# Designing a two-helix minibinder against a bacterial dihydrofolate reductase

The target is dihydrofolate reductase from Bacillota, an enzyme that makes the reduced folate cells need to build DNA. The sequence used here may be one domain of the protein.

Target: MQEEIKMKKVVLYIAQSLDGYIADKEGSINWFGGQGTAMIDDRTYFKFIKKIDTVIMGRHTYNQIVNESSPDSWAYQGMTSYVLTRKPRPDTDEIKFIQTDAAHLVNDLVEKGGKDIWVVGGATIVDELIKADLIDIYCIATMPIILGAGKRLFESETSEIPLRLVKSKTHDGIITSVYKRREEDDAD

The binder is a 65-residue minibinder, mostly two helices joined by a short loop.

Starting design: MELKKELEKYLKKYNRLKSAIDKMKEKSKNGEADDDDYGQFFIFFVQLFYIKREIEKIIKEIKKQ

Here is the predicted structure of the unmutated complex.
């Protein structure tokens, strides 16, 4: 029997404006949503989350989850969570505190097999992994708005990364697109 | 009665997530938000939408009783 070791894929799932910003110049999120409603249809999110068994986040993201958005129970139960922090901390069953950078962590994790890795945030870790070309799948929700300024999803120093569109769908003016790195799609 | 307990659980999750979103908005209004904060808004917003849908489903089931 030929058994293929399935390498984990590193997945980014994020929203942007039509012109490539994740936040406006004032840091507002009031622009999130479709052309007819302020609501985002997140059925793509639930399909996406079923493919994930590992999440990576920064210390600020971790602190916000445990102190604010989900203090009673961990938001990513059933997954292994890696929190990048400079402070040594004891691991729990589901949460590992790591003192390495995101790129080294990702390179170690992809060899373990299983389901995929979701880079939750924040933006600094996302930017690091994009610049290192360590994102395998880009799931981008493009909102029907031009912001003109703000925080870019892709910084100007990012190298050219050829991509292949896997699928897209539209809902209420929002385009959700899934891209893979083109080299993976060129395997015949 | 079990549906009402489940509804209370989801309402608590909704209120906490909404409070987290509101705090993030206040941080950005005061110029205190950093780049890491902005990456999380989308995810929280998507999660809030699904919690809202679960609440609506539970309310609909309660009304059938």

Everything below, both the structures and the verdicts on them, was computed; no binding has been tested at the bench.

In the starting model, helix 2 supplied most of the greasy contact. Its F42 sat among the target's Y13, I14, A15, F32, I40, A141 and M143, with F41 and F45 beside it on F32 and F49 further along on M39 and I40. Helix 1 brought charge: K12 and R16 both paired with the target's D72. Near the loop, the binder's D34 hydrogen-bonded to H60, D35 paired with K151, and Y38 lay against A23 and G27.

Each variant below is compared with the current lead, the best design up to that point.

## R16Q, F41M and F45L

The first variant changed one residue on helix 1 and two on helix 2. It was predicted to bind about as well as the starting design, which remained the current lead.

R16 had paired with D72 and rested on P71; Q16 kept a hydrogen bond to D72 but lost the charge pairing. M41 still covered I29 and F32, and L45 still covered F32 and I40. Methionine and leucine are both greasy, which probably explains why these contacts survived. Elsewhere, D35 lost its salt bridge with K151 while Y38 gained hydrogen bonds to the backbone of G27 and S28, so the swaps can't be judged separately.

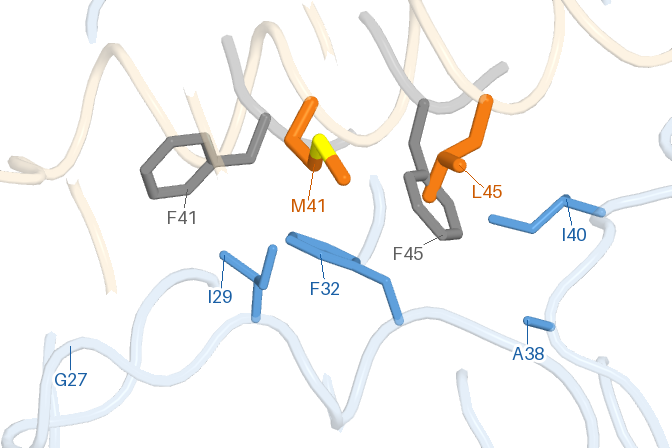
F41M and F45L on the binder, old side chains in gray and new ones in orange, with the target's G27, I29, F32, A38 and I40 in blue. These views use one predicted model apiece and draw its polar contacts as dashes; the text goes by what most predictions agree on, which may be fewer bonds.

## Q40H

This variant made a single swap on helix 2. The modelled interface was essentially unchanged, and the lead stayed as it was.

Q40 had rested on the target's T61. The model could not place H40 dependably, so its contacts can't be read. The level result suggests that little depended on the glutamine here.

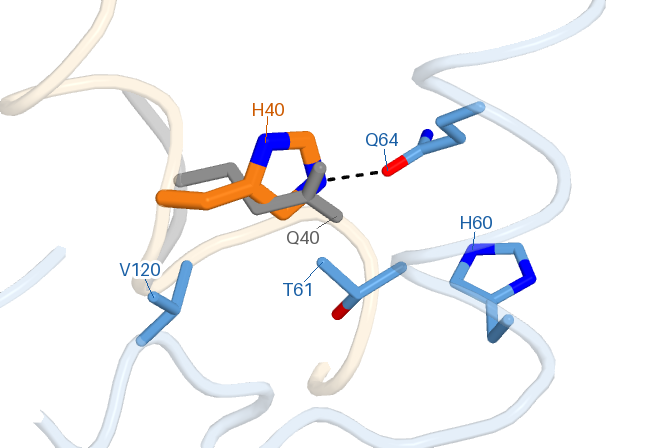
Q40H on the binder, with the target's H60, T61, Q64 and V120.

## F42I

Another single swap on helix 2 came next, trading an aromatic side chain for a branched aliphatic one. The variant was expected to be a weaker binder, and it was set aside.

F42 had touched seven target residues: Y13, I14, A15, F32, I40, A141 and M143. I42 had no dependable position in the model. Isoleucine is just as greasy but smaller and lacks the flat ring, so it probably filled this pocket less well.

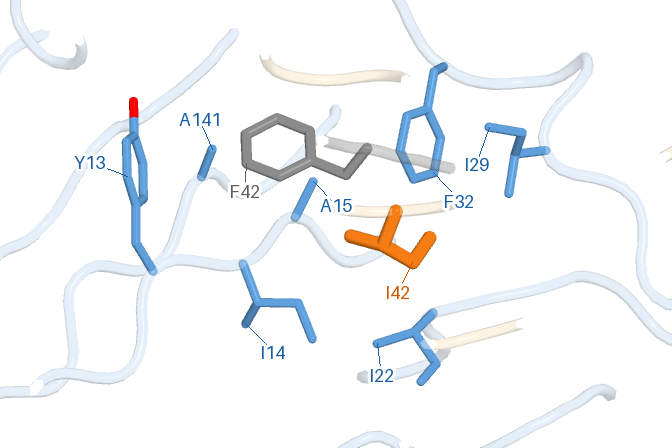
F42I on the binder, with the target's Y13, I14, A15, I22, I29, F32 and A141.

## K23A, D34A and F49G

This variant trimmed three side chains, on helix 1, in the loop and on helix 2. Its predicted binding was level with the current lead, which was kept.

K23 had only grazed E68, and A23 reached nothing steadily. D34 lost its hydrogen bond to H60, though A34 still rested against that residue. F49 had covered M39, I40, D41 and D42; G49 merely brushed M39 and D42. Losing that much contact without a predicted penalty suggests that F49's broad packing was worth less than it looked, though the other two swaps could have masked a cost.

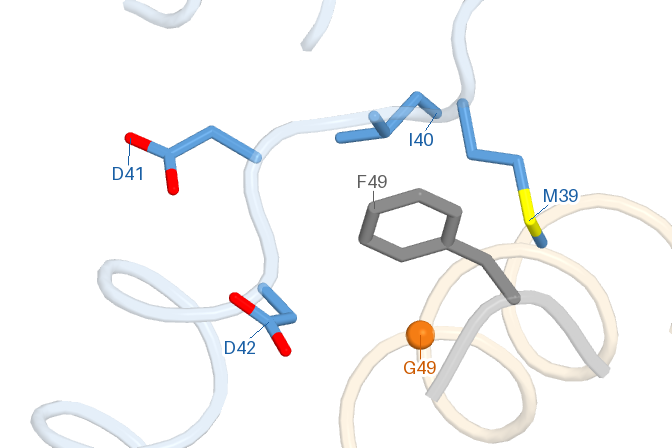
F49G on the binder, with the target's M39, I40, D41 and D42.

## R16K

Here one positive residue on helix 1 replaced another. The modelled interface deteriorated, and the lead was retained.

R16 had rested on P71 and formed a salt bridge with D72. Lysine carries the same charge, yet the model found no reliable place for K16. Charge alone therefore doesn't explain the result, and the contacts offer no clearer reason.

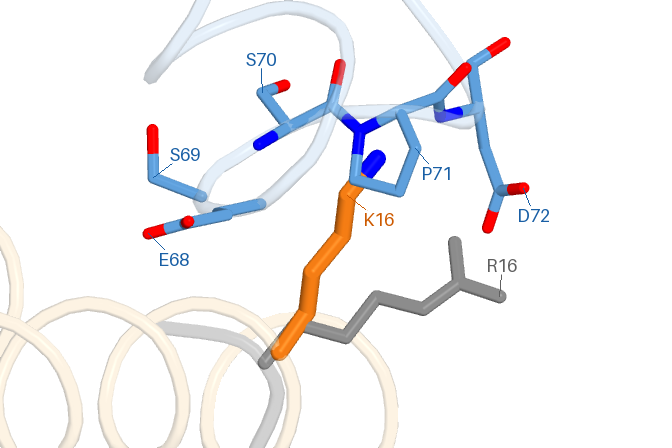
R16K, with the variant laid onto the earlier design's pose, beside the target's E68, S69, S70, P71 and D72.

## F49P

This single swap put proline at a helix 2 position that had held phenylalanine. The variant was expected to be a stronger binder and became the current lead.

Directly beneath the swap, contact shrank: F49 had covered M39, I40, D41 and D42, while P49 just grazed I40. Elsewhere, K27 gained a salt bridge with E68, and S28 gained a hydrogen bond to the backbone of I29. Against that, K12 lost its salt bridge with D72, and D35 lost its own with K151. These mixed changes don't clearly account for the gain.

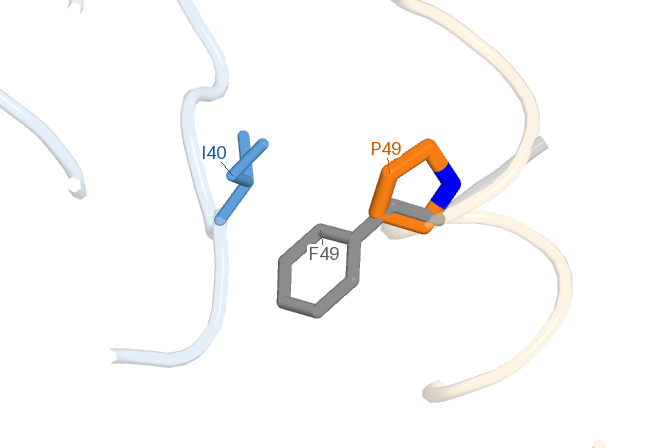
F49P, with the old binder laid onto the new pose, beside the target's I40.

## F45Y, Y50H and R53K

Building on P49, this variant changed three residues along helix 2. It ranked level with the current lead in predicted binding, so none of its swaps was carried forward.

Y45 still rested on G33 and I40, lost contact with I174, and added a hydrogen bond to the backbone of G34. H50 stayed on F46, as Y50 had. K53 kept the salt bridge R53 had made with D41, though it also sat near the target's positively charged R43. The main contacts largely survived, which fits the level result.

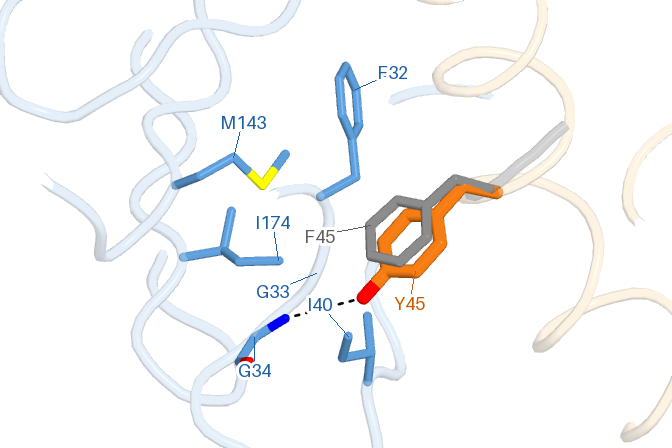
F45Y on the binder, with the target's F32, G33, G34, I40, M143 and I174.

## A20L, F42Y and Q47E

One swap on helix 1 was combined with two on helix 2. This variant was expected to be a far weaker binder, and the lead was left alone.

A20 had sat on S69, F42 in its greasy pocket, and Q47 against Y45 and F46. None of the three replacements could be placed dependably. The tyrosine may have suffered from bringing a polar hydroxyl into a mostly greasy pocket, but the variant can't show how the damage was shared.

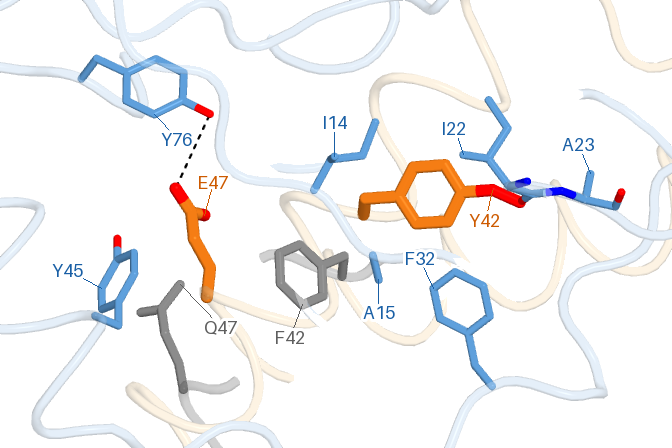
F42Y and Q47E on the binder, with the target's I14, A15, I22, A23, F32, Y45 and Y76.

## G39H

This variant gave a side chain to a glycine near the start of helix 2. No real change in binding was predicted, and G39 was kept.

G39 had made no steady contact with the target. H39 rested on I14 and V120 and hydrogen-bonded to the backbone of V120. Those additions brought no predicted benefit, and the contacts don't say why.

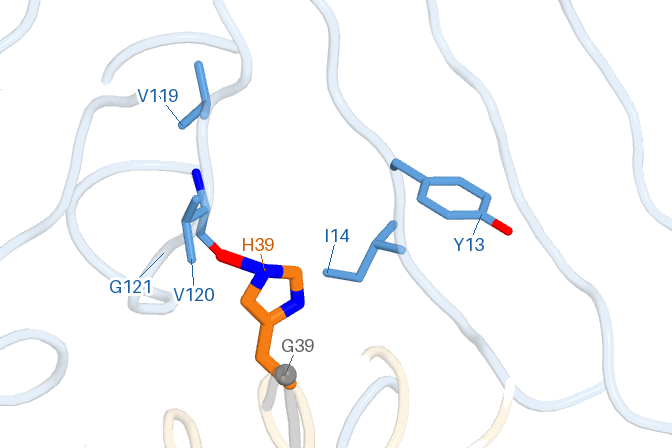
G39H on the binder, with the target's Y13, I14, V119, V120 and G121.

## A20R, M24S and K27R

Three helix 1 residues changed together. The modelled interface deteriorated sharply, and the variant was dropped.

A20 had sat on S69, M24 on I29, and K27 had paired with E68. The model could not settle any of the new side chains. R20 was much larger than the alanine it replaced, and S24 gave up a greasy side chain; either could have hurt, but the trial doesn't separate them.

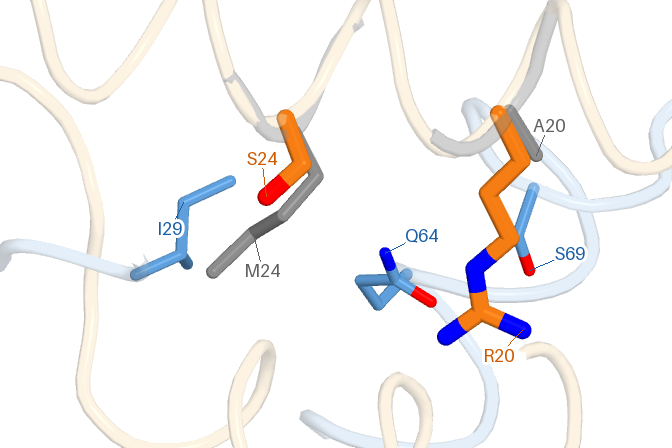
A20R and M24S, with the variant laid onto the earlier design's pose, beside the target's I29, Q64 and S69.

## A33L, D37E and Y38T

This set spanned the loop and the start of helix 2. The variant was predicted to bind more strongly, and all three swaps entered the current lead.

L33 stayed on G27, as A33 had. D37 had sat near the target's E68, a clash of like charges; E37 remained near it but gained a hydrogen bond to Q64. The largest local change was at position 38, where Y38's many contacts, from A23 to F32, shrank to T38 resting on A23 and F32. D34 also regained a hydrogen bond to H60. The new polar contacts may have helped, but the credit belongs to the set.

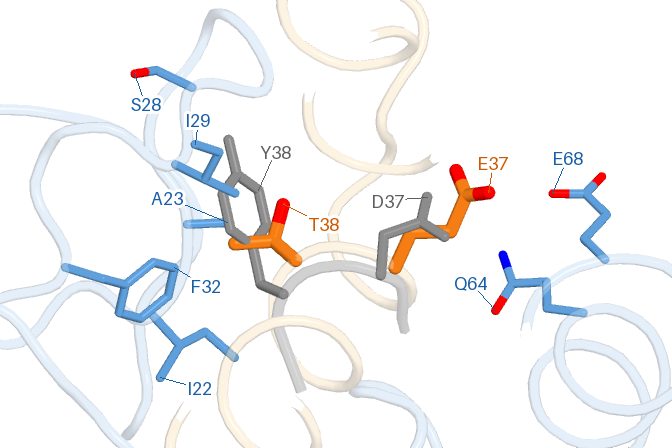
D37E and Y38T on the binder, with the target's I22, A23, S28, I29, F32, Q64 and E68.

## R16N, D35A and T38S

These swaps shortened side chains on helix 1 and near the start of helix 2. The modelled interface improved again, and the trio was carried forward.

R16 had by now been grazing S69, S70 and S73, and N16 only brushed S73. A35 still rested on K151 but gave up D35's contact with A23. S38 kept A23, lost F32 and hydrogen-bonded to the backbone of I22. That new bond is one plausible contributor, though no swap was tested alone.

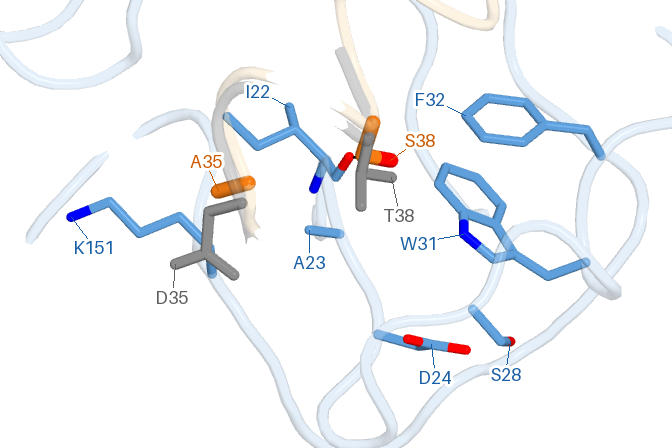
D35A and T38S on the binder, with the target's I22, A23, D24, S28, W31, F32 and K151.

## K9L, L11Q, F44W and R53Y

Two swaps fell on helix 1 and two on helix 2. Expected to be a stronger binder still, this variant became the current lead.

Residues 9 and 11 touched nothing steadily on the target, before or after. F44 had rested on A75; W44 instead covered Q64 and S69 and hydrogen-bonded to S69. R53 had paired with D41 while sitting close to R43, and Y53 kept only the packing on F46. Tryptophan's larger surface and polar ring nitrogen may have helped, but the gain belongs to all four swaps.

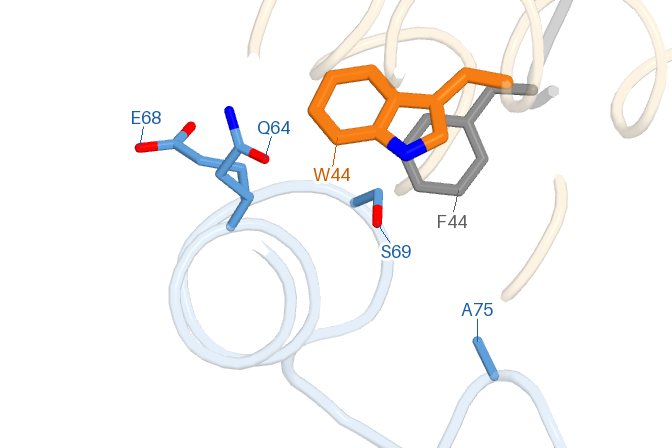
F44W on the binder, with the target's Q64, E68, S69 and A75.

## L17F, K23I and V46L

This variant enlarged greasy side chains at two positions and replaced a lysine with isoleucine at a third. It was predicted to bind less well, and the lead stood.

F17 rested on A75 where L17 had rested on S69, and I23 only grazed E68, like K23. L46 touched Y13 and I40 as well as V46's partner, Y45. Meanwhile K12 lost its packing on D72, and N16 lost P71. The extra contact at position 46 evidently didn't rescue the set, and the cause can't be pinned on one swap.

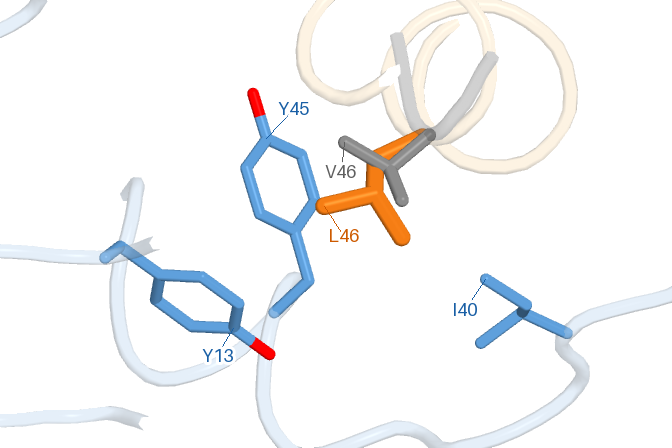
V46L on the binder, with the target's Y13, I40 and Y45.

## E32Q

A single loop swap removed a negative charge. Predicted binding held steady, and E32 stayed.

Residue 32 met the target's G27 through a hydrogen bond between the two backbones, both before and after. Because the side chain wasn't involved in that bond, the level result makes sense.

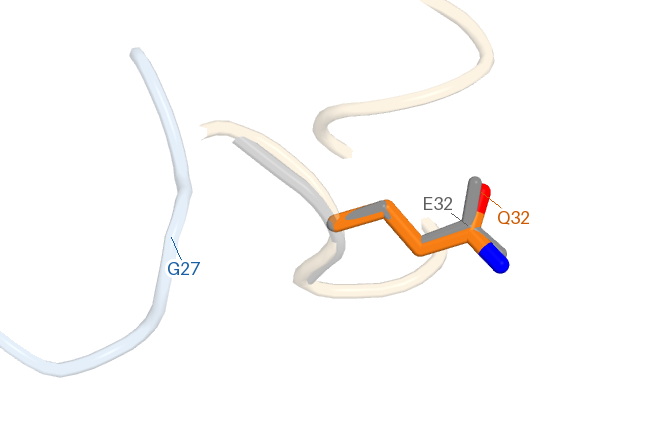
E32Q on the binder, with the target's G27.

## The finished design

The best design overall was the lead that had taken on K9L, L11Q, F44W and R53Y, along with the earlier gains. It was predicted to be a far stronger binder than the starting design.

Final design: MELKKELELYQKKYNNLKSAIDKMKEKSKNGELDADESGQFFIWFVQLPYIKYEIEKIIKEIKKQ

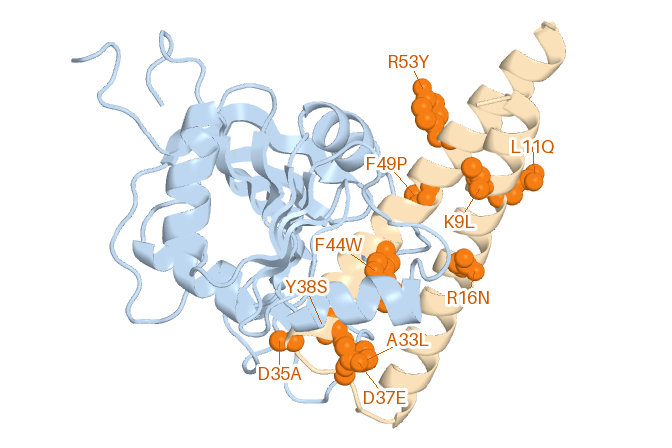
The whole final complex, target in pale blue and binder in pale orange, with side chains that differ from the start shown as orange spheres.

## What this target wants from a binder

The predictions favor a greasy face on helix 2, centered on F42. Its pocket, lined by Y13, I14, A15, F32 and A141, calls for phenylalanine: isoleucine alone was predicted to be worse, and tyrosine appeared in a set that fared far worse. Positions 41 and 45 look more forgiving, since M41 and L45 held level together, as did a set containing Y45. At 44, tryptophan over Q64 and S69 is favored, though it arrived with other swaps.

More contact was not always better. Proline at 49 beat phenylalanine on its own despite touching less, and small serine at 38 came out of two successive improving sets.

On helix 1, position 20 probably needs to stay small against E68 and S69, as both sets that enlarged it fared far worse. Position 16, near P71 and D72, is best served by asparagine so far, though it was tested only in company; lysine is the one to avoid. K12 can supply the positive charge that D72 invites.

Near the loop, the backbone pairing with G27 matters more than the side chain at 32, and L33 and A35 belong to improving sets. Positions 39 and 40 tolerated histidine without a predicted gain, so they offer room for change but little evidence of reward.